Substitutions in a nanobody designed against a cupin domain-containing protein

The target is a cupin domain-containing protein from the Terrabacteria group.

Target sequence: MKQKEYFIEHLKLQKHVEGGWYAKTYASDITINDKSIASSIYFLLDDTNFSAYHKLTSDEIWYYHYGSSLHVSMIDLEGTLHDIKIGPNLEEGEVLQYTVPKEWIFASYVETGFSVVGCMVAPGFTYDDFKLYSYPELVERYPQHQSMIRKLTR

Starting nanobody, numbered sequentially rather than by an antibody scheme: QVQLQESGGGLVQPGGSLRLSCAASGFTLRYYYISWVRQAPGEGREWVSYILPQVNLTYYARSVKGRFTIARDNVKNTLYLLMDSLKSDDTAVYYCARQTGTPIKLEYVDHWGQGTQVTVSS

Predicted complex (target, then binder):
């Protein structure tokens, strides 16, 4: 079994401001409306941290690569909480790939160990498209999800 | 308002076929685990089949594998269950169910349809 340090070193991952480790893998030279048509990263998350709730104006596709299953926790446009497991255990309803729809608020966490995934954003990522949420902001809007919001906000 | 409305049930002889439909409104089917679940007279609810969110990967209970086919039409926002080679043991009320988590655990169902009766008798 490979350890998380193996992937951090060999993939040259850097800590992400929203949680986890990442490295850019691709950004298309083709643009539409002054944005790349796609960009992607490697992303690694272990059980000591989480990726905090945030929103993008683009779809984001998650691809399982290695390790433990990863939970993607989402609040949709109607305020419904979803928990999708990205992982190899297909008979248990896990998915190898999942598209987080644009404008959904999402976070991720790992229950044990670590997970390595790919994340692709189309259109490509810019910080103008990104909003990180705080606990007070989200709990005011979605008090019914207070427990998960407390878990997955900074 | 989230709604699931099943249709297509009825009386059929053993060996026959039926196609159930589940029309969804108020949400987009393809983002959810969507399941067919059945309840035979005097019994609890039994998972039958589900389709994964966003992809056309399908799973079936052993008792129906090879005879039933689940399908999702994203344009019509409708789920189907094609039932072939029906047996008397398939007699049940069939529900479609929207799930926000792991599909085998019925505790993650957040919306149920009203159900449609399937009766297989000679």
């Amino acid at each position: 079994m490979k350890q998380k340090e193996y992937f951090i070193e060999h993939l040259k991952l850097q800590k992400h401001v929203e949680g986890g480790w990442y490295a850019k893998t691709y950004a298309s030279d083709i643009t539409i409306n002054d944005k790349s048509i796609a960009s992607s990263i490697y992303f690694l998350l272990d059980d000591t941290n989480f990726s905090a709730y945030h929103k993008l104006t683009s779809d984001e596709i998650w691809y399982y690569h290695y390790g433990s299953s990863l939970h993607v926790s989402m609040i949709d446009l109607e305020g419904t909480l979803h928990d999708i497991k990205i992982g190899p255990n297909l008979e248990e309803g896990e998915v190898l790939q999942y598209t987080v729809p644009k404008e959904w608020i999402f976070a991720s966490y790992v229950e044990t160990g670590f997970s390595v995934v790919g994340c692709m954003v189309a259109p490509g990522f810019t910080y103008d498209d990104f909003k990180l949420y705080s606990y007070p902001e989200l709990v005011e809007r979605y008090p019914q999800h207070q427990s998960m919001i407390r878990k997955l906000t900074r | 308002q989230v709604q699931l409305q099943e249709s297509g049930g009825g009386l059929v002889q053993p060996g026959g076929s039926l196609r159930l439909s589940c029309a969804a409104s108020g949400f987009t089917l393809r983002y959810y685990y969507i399941s067919w679940v059945r309840q035979a007279p005097g019994e609890g609810r039994e998972w039958v089949s589900y389709i994964l969110p966003q992809v056309n990967l399908t799973y079936y209970a052993r008792s129906v594998k090879g005879r039933f086919t689940i399908a999702r039409d994203n344009v019509k926002n409708t789920l189907y269950l094609l039932m072939d080679s029906l047996k008397s043991d398939d007699t049940a009320v069939y529900y479609c169910a929207r799930q926000t988590g792991t599909p085998i655990k019925l505790e993650y169902v957040d919306h149920w349809g009203q159900g449609t009766q399937v009766t297989v008798s000679s």

All structures and binding effects described here are predicted by computation, and none has been measured.

The first variant carries Q54→N in CDR2, and its predicted affinity is about that of the starting design. The glutamine lies against target Y98 and T99 and hydrogen-bonds to the T99 backbone, whereas asparagine, one methylene shorter, only grazes T99. Binder Y59 also leaves target L90, but a new salt bridge between binder R98 and target E78 may offset these losses. The starting design remains the running best.

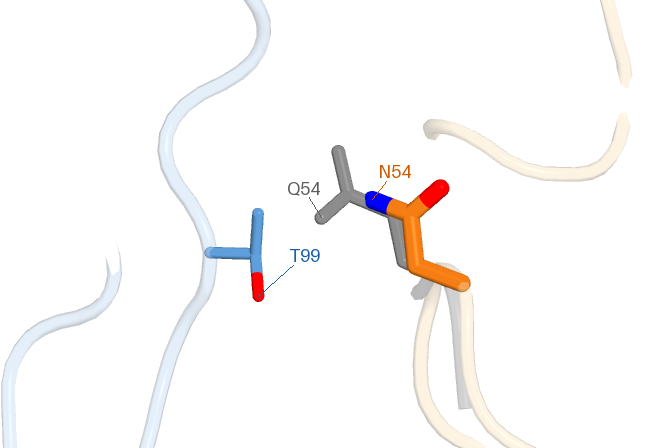
Q54→N beside target T99, with the old binder laid onto the new pose, the old side chain in gray, the new one in orange and the target in blue. These views use one predicted model apiece and draw its polar contacts as dashes; only those that persist from model to model count as bonds in the text.

Q54→S is computed to be neutral as well. Serine makes no lasting contact with the target, and the nearby packing is redistributed: target W104 passes from binder Y31 to Y32, target Y98 passes from binder P53 to Y33, and binder L52 leaves target V95. The salt bridge to target E78 appears again.

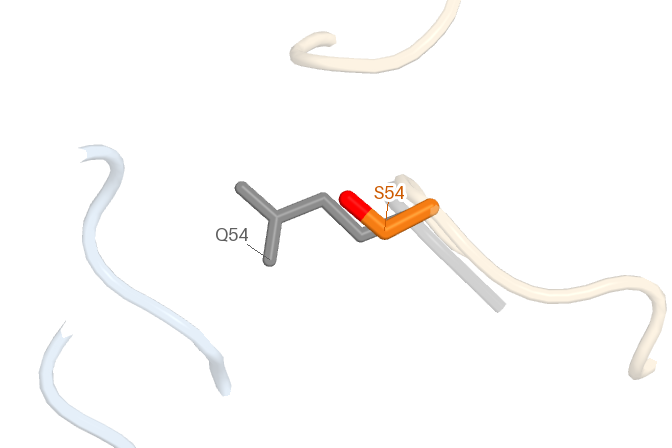
Q54→S, with the old binder laid onto the new pose and no target residue near enough to draw.

In CDR1, Y32→D leaves predicted affinity essentially unchanged. The tyrosine hydrogen-bonds to target D76 and rests on target H82, while aspartate replaces both contacts with a hydrogen bond to H82. Binder Y50 gains a hydrogen bond to the target E91 backbone, binder L52 meets target G93, and binder P53 moves from target Y98 to I84. Together these may make up for the missing ring.

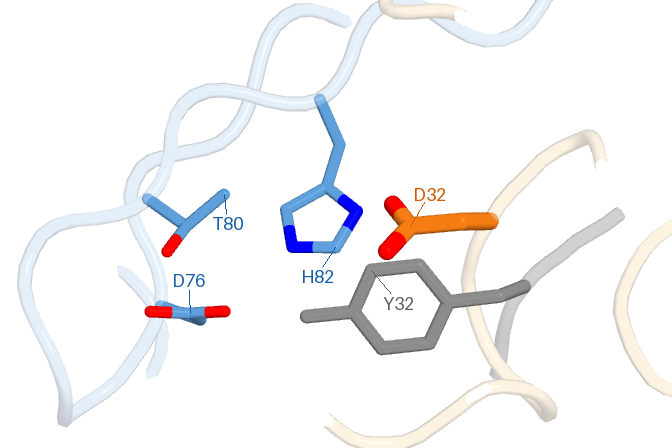
Y32→D with target D76, T80 and H82.

With R98→K in CDR3, predicted affinity is far lower than for the running best. The arginine only brushes target T80, and the lysine variant cannot be placed on the target with confidence. The contacts do not explain so large an effect from a substitution that preserves charge.

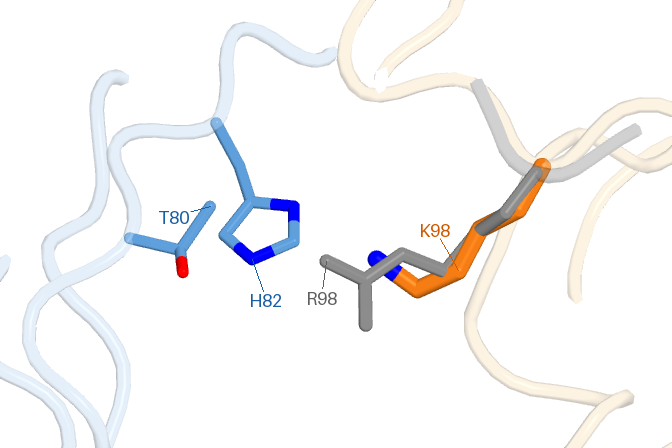
R98→K with target T80 and H82.

Y32→N has no appreciable computed effect. Like aspartate, asparagine trades the tyrosine's contacts for a hydrogen bond to target H82, which suggests that this bond needs no negative charge. Binder Y50 and L52 again reach target E91 and G93, respectively, and the backbone of binder Y31 hydrogen-bonds to target Y98.

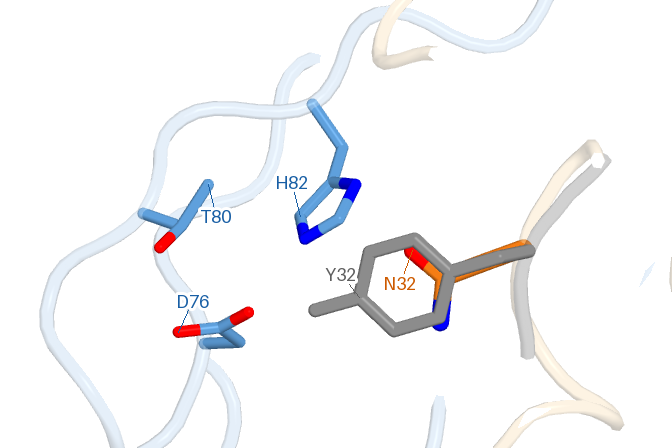
Y32→N with target D76, T80 and H82.

Predicted affinity also holds steady with Q54→G. Glycine gives up the contacts with target Y98 and T99, and the surroundings rearrange as they do for serine, including the salt bridge to target E78. The glutamine side chain thus appears dispensable, and the starting design is still the running best.

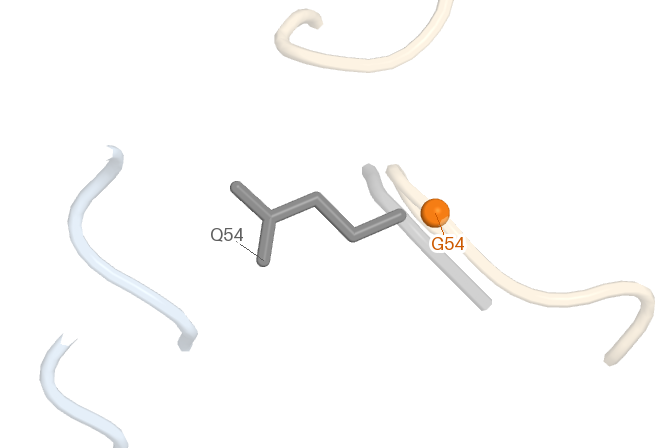
Q54→G, with the old binder laid onto the new pose and no target residue near enough to draw.

T102→P in CDR3 is computed to be favorable. Threonine only skims target K85 and E92, whereas the proline ring settles against K85. Binder Y59 gains a hydrogen bond to the target L90 backbone and packing against target E91, although binder P103 loses touch with target G93. Proline may suit the nonpolar part of the lysine side chain, and it may also stiffen the loop in a useful shape. This variant becomes the running best.

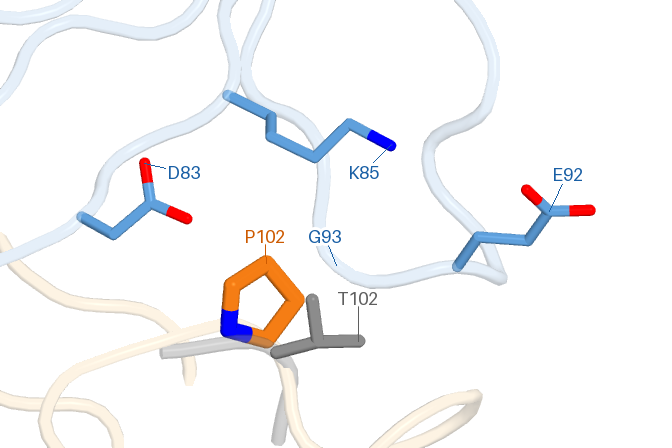
T102→P with target D83, K85, E92 and G93.

On that background, Q54→Y lowers predicted affinity. Tyrosine lies against target D59 and T99 but lacks the glutamine's hydrogen bond, and the nanobody shifts on the target. Binder Y33 loses both its packing and its hydrogen bond at target G93, and binder Y31 leaves target W104. Binder Y32, Y33 and R98 pick up target W104, Y98 and E78, respectively, as in the serine and glycine variants. Because those are tolerated, the cost probably comes from the bulky ring displacing the binder. The substitution is not kept.

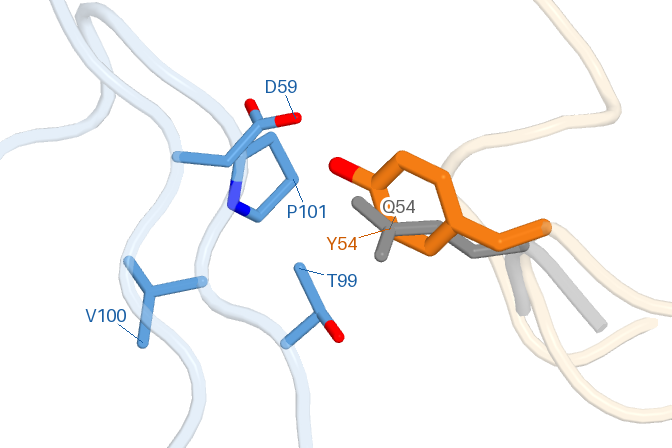
Q54→Y with target D59, T99, V100 and P101, the old binder laid onto the new pose.

For G101→S in CDR3, predicted affinity is higher. Glycine scarcely reaches target D83, while serine sits against it and hydrogen-bonds to its backbone. Binder T100 gains a hydrogen bond to the target L81 backbone and binder L52 meets target G93, although binder Y50 loses a hydrogen bond to the G93 backbone. A small hydroxyl side chain seems well matched to the free backbone groups of this target strand. S101 joins P102 in the running best.

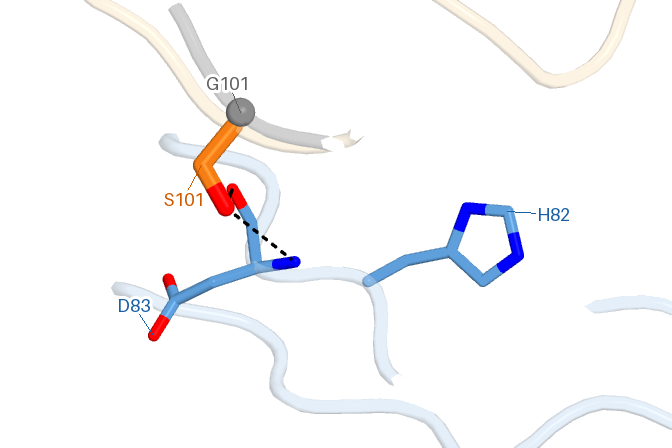
G101→S with target H82 and D83.

I34→M in CDR1 makes little difference to predicted affinity. Neither side chain has a persistent contact with the target, consistent with a position that usually faces the nanobody core, and isoleucine is retained.

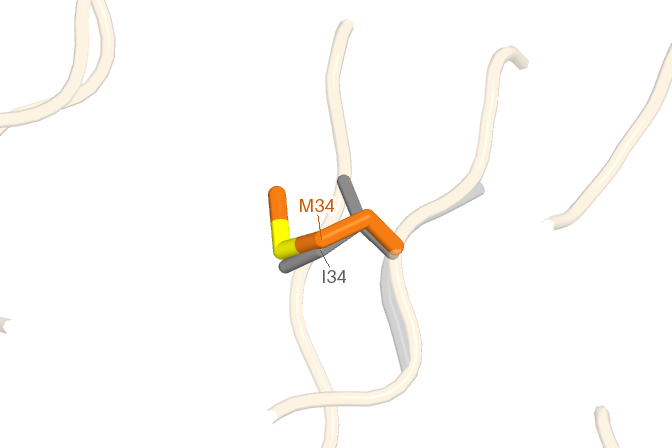
I34→M, with no target residue near enough to draw.

The neighboring substitution Y33→W is computed to be unfavorable. Tryptophan reproduces the tyrosine's packing against target I84 and G93 and its hydrogen bond to the G93 backbone. The only contact lost is between binder L52 and target G93. The larger ring may crowd this spot, but the contacts offer only a partial explanation.

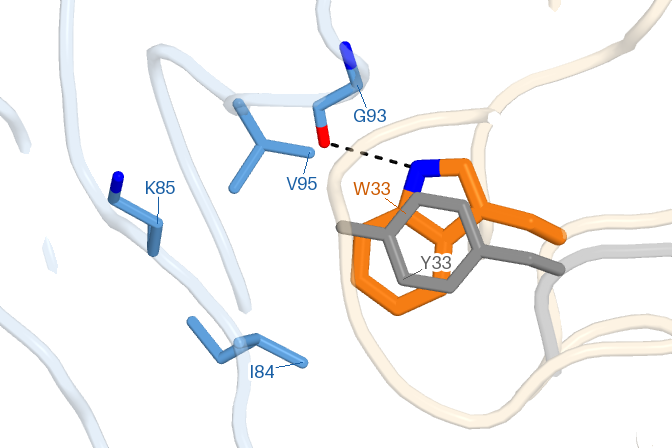
Y33→W with target I84, K85, G93 and V95.

R98→P gives about the same predicted affinity as the running best and is not carried forward. The marginal contact with target T80 disappears, as does the hydrogen bond from binder Y32 to target D76. Binder position 98 apparently needs neither arginine nor a positive charge in this background, so the lysine result remains unexplained.

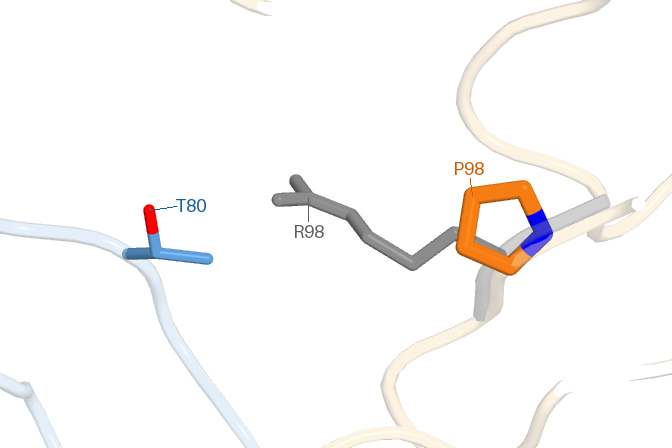
R98→P with target T80.

T100→G in CDR3 is computed to be strongly unfavorable. The threonine hydrogen-bonds to the target L81 backbone, rests against target H82 and forms a backbone-to-backbone hydrogen bond with target D83. Glycine keeps only the last of these. The side chain therefore seems to be an important anchor, and the added flexibility of glycine may compound its loss.

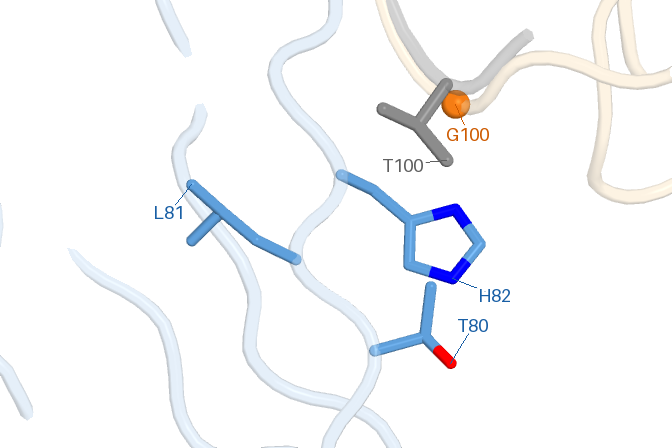
T100→G with target T80, L81 and H82.

With T100→Q, predicted affinity is again far lower. Glutamine lies against target T80 and retains none of the threonine's contacts, not even the backbone pairing with target D83. Polarity alone appears insufficient, and the site probably needs a short side chain with its hydrogen-bonding group close to the main chain. The running best keeps T100.

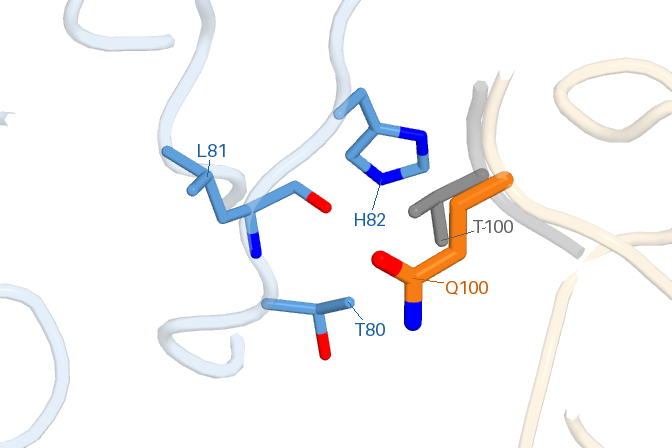
T100→Q with target T80, L81 and H82.

S101→T raises predicted affinity and is carried forward. Threonine packs against target D83 and hydrogen-bonds to its backbone just as serine does, so the contacts do not account for the gain. Its extra methyl group may hold the hydroxyl in position or favor an extended backbone alongside the target strand.

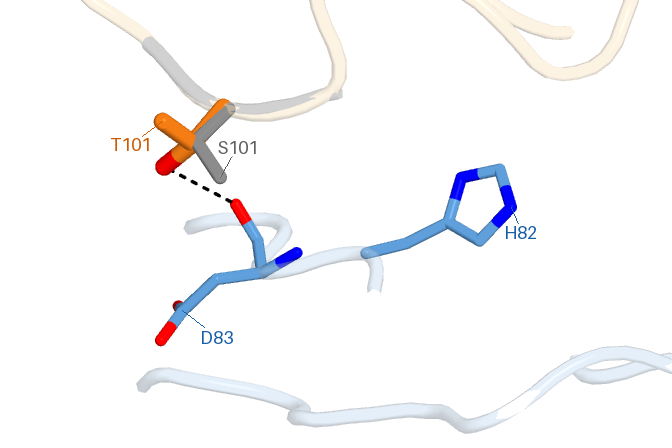
S101→T with target H82 and D83.

The best design overall combines G101→T and T102→P. Its predicted affinity is far higher than that of the starting design, and its interface is modelled with moderate confidence.

Final sequence: QVQLQESGGGLVQPGGSLRLSCAASGFTLRYYYISWVRQAPGEGREWVSYILPQVNLTYYARSVKGRFTIARDNVKNTLYLLMDSLKSDDTAVYYCARQTTPPIKLEYVDHWGQGTQVTVSS

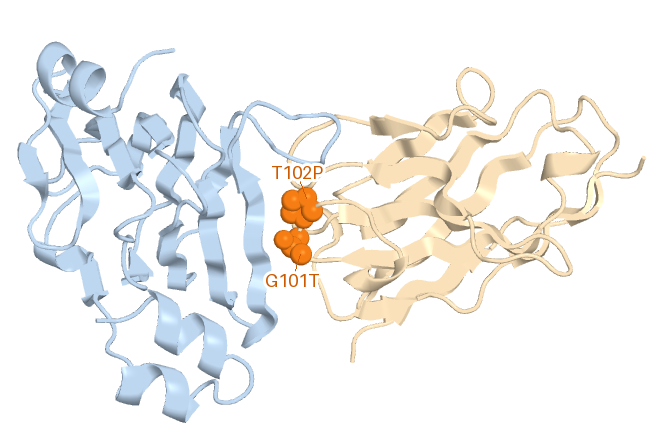
The final complex, with the target in pale blue, the binder in pale orange and the side chains that differ from the start as orange spheres.

Against this target, the predictions favor a CDR3 that runs closely along the target strand from L81 to K85. Binder positions 100 and 101 do best with threonine, whose short, branched side chain can hydrogen-bond to the target backbone, and position 102 does better with proline against target K85. Around this segment, binder Y33 covers target I84 and G93, binder Y50 and Y59 engage the target loop at L90 and E91, binder L52 meets target V95, and binder Y31 rests on target P101 and W104. Of these supporting residues only Y33 is varied, and tyrosine is preferred there to tryptophan.

Binder position 32 is more permissive, accepting tyrosine, aspartate or asparagine beside target H82, and position 54 accepts glutamine, asparagine, serine or glycine. In the binder, the predictions argue against a bulky ring at 54, a larger ring at 33 and glycine at 101, and most strongly against lysine at 98 and glycine or glutamine at 100.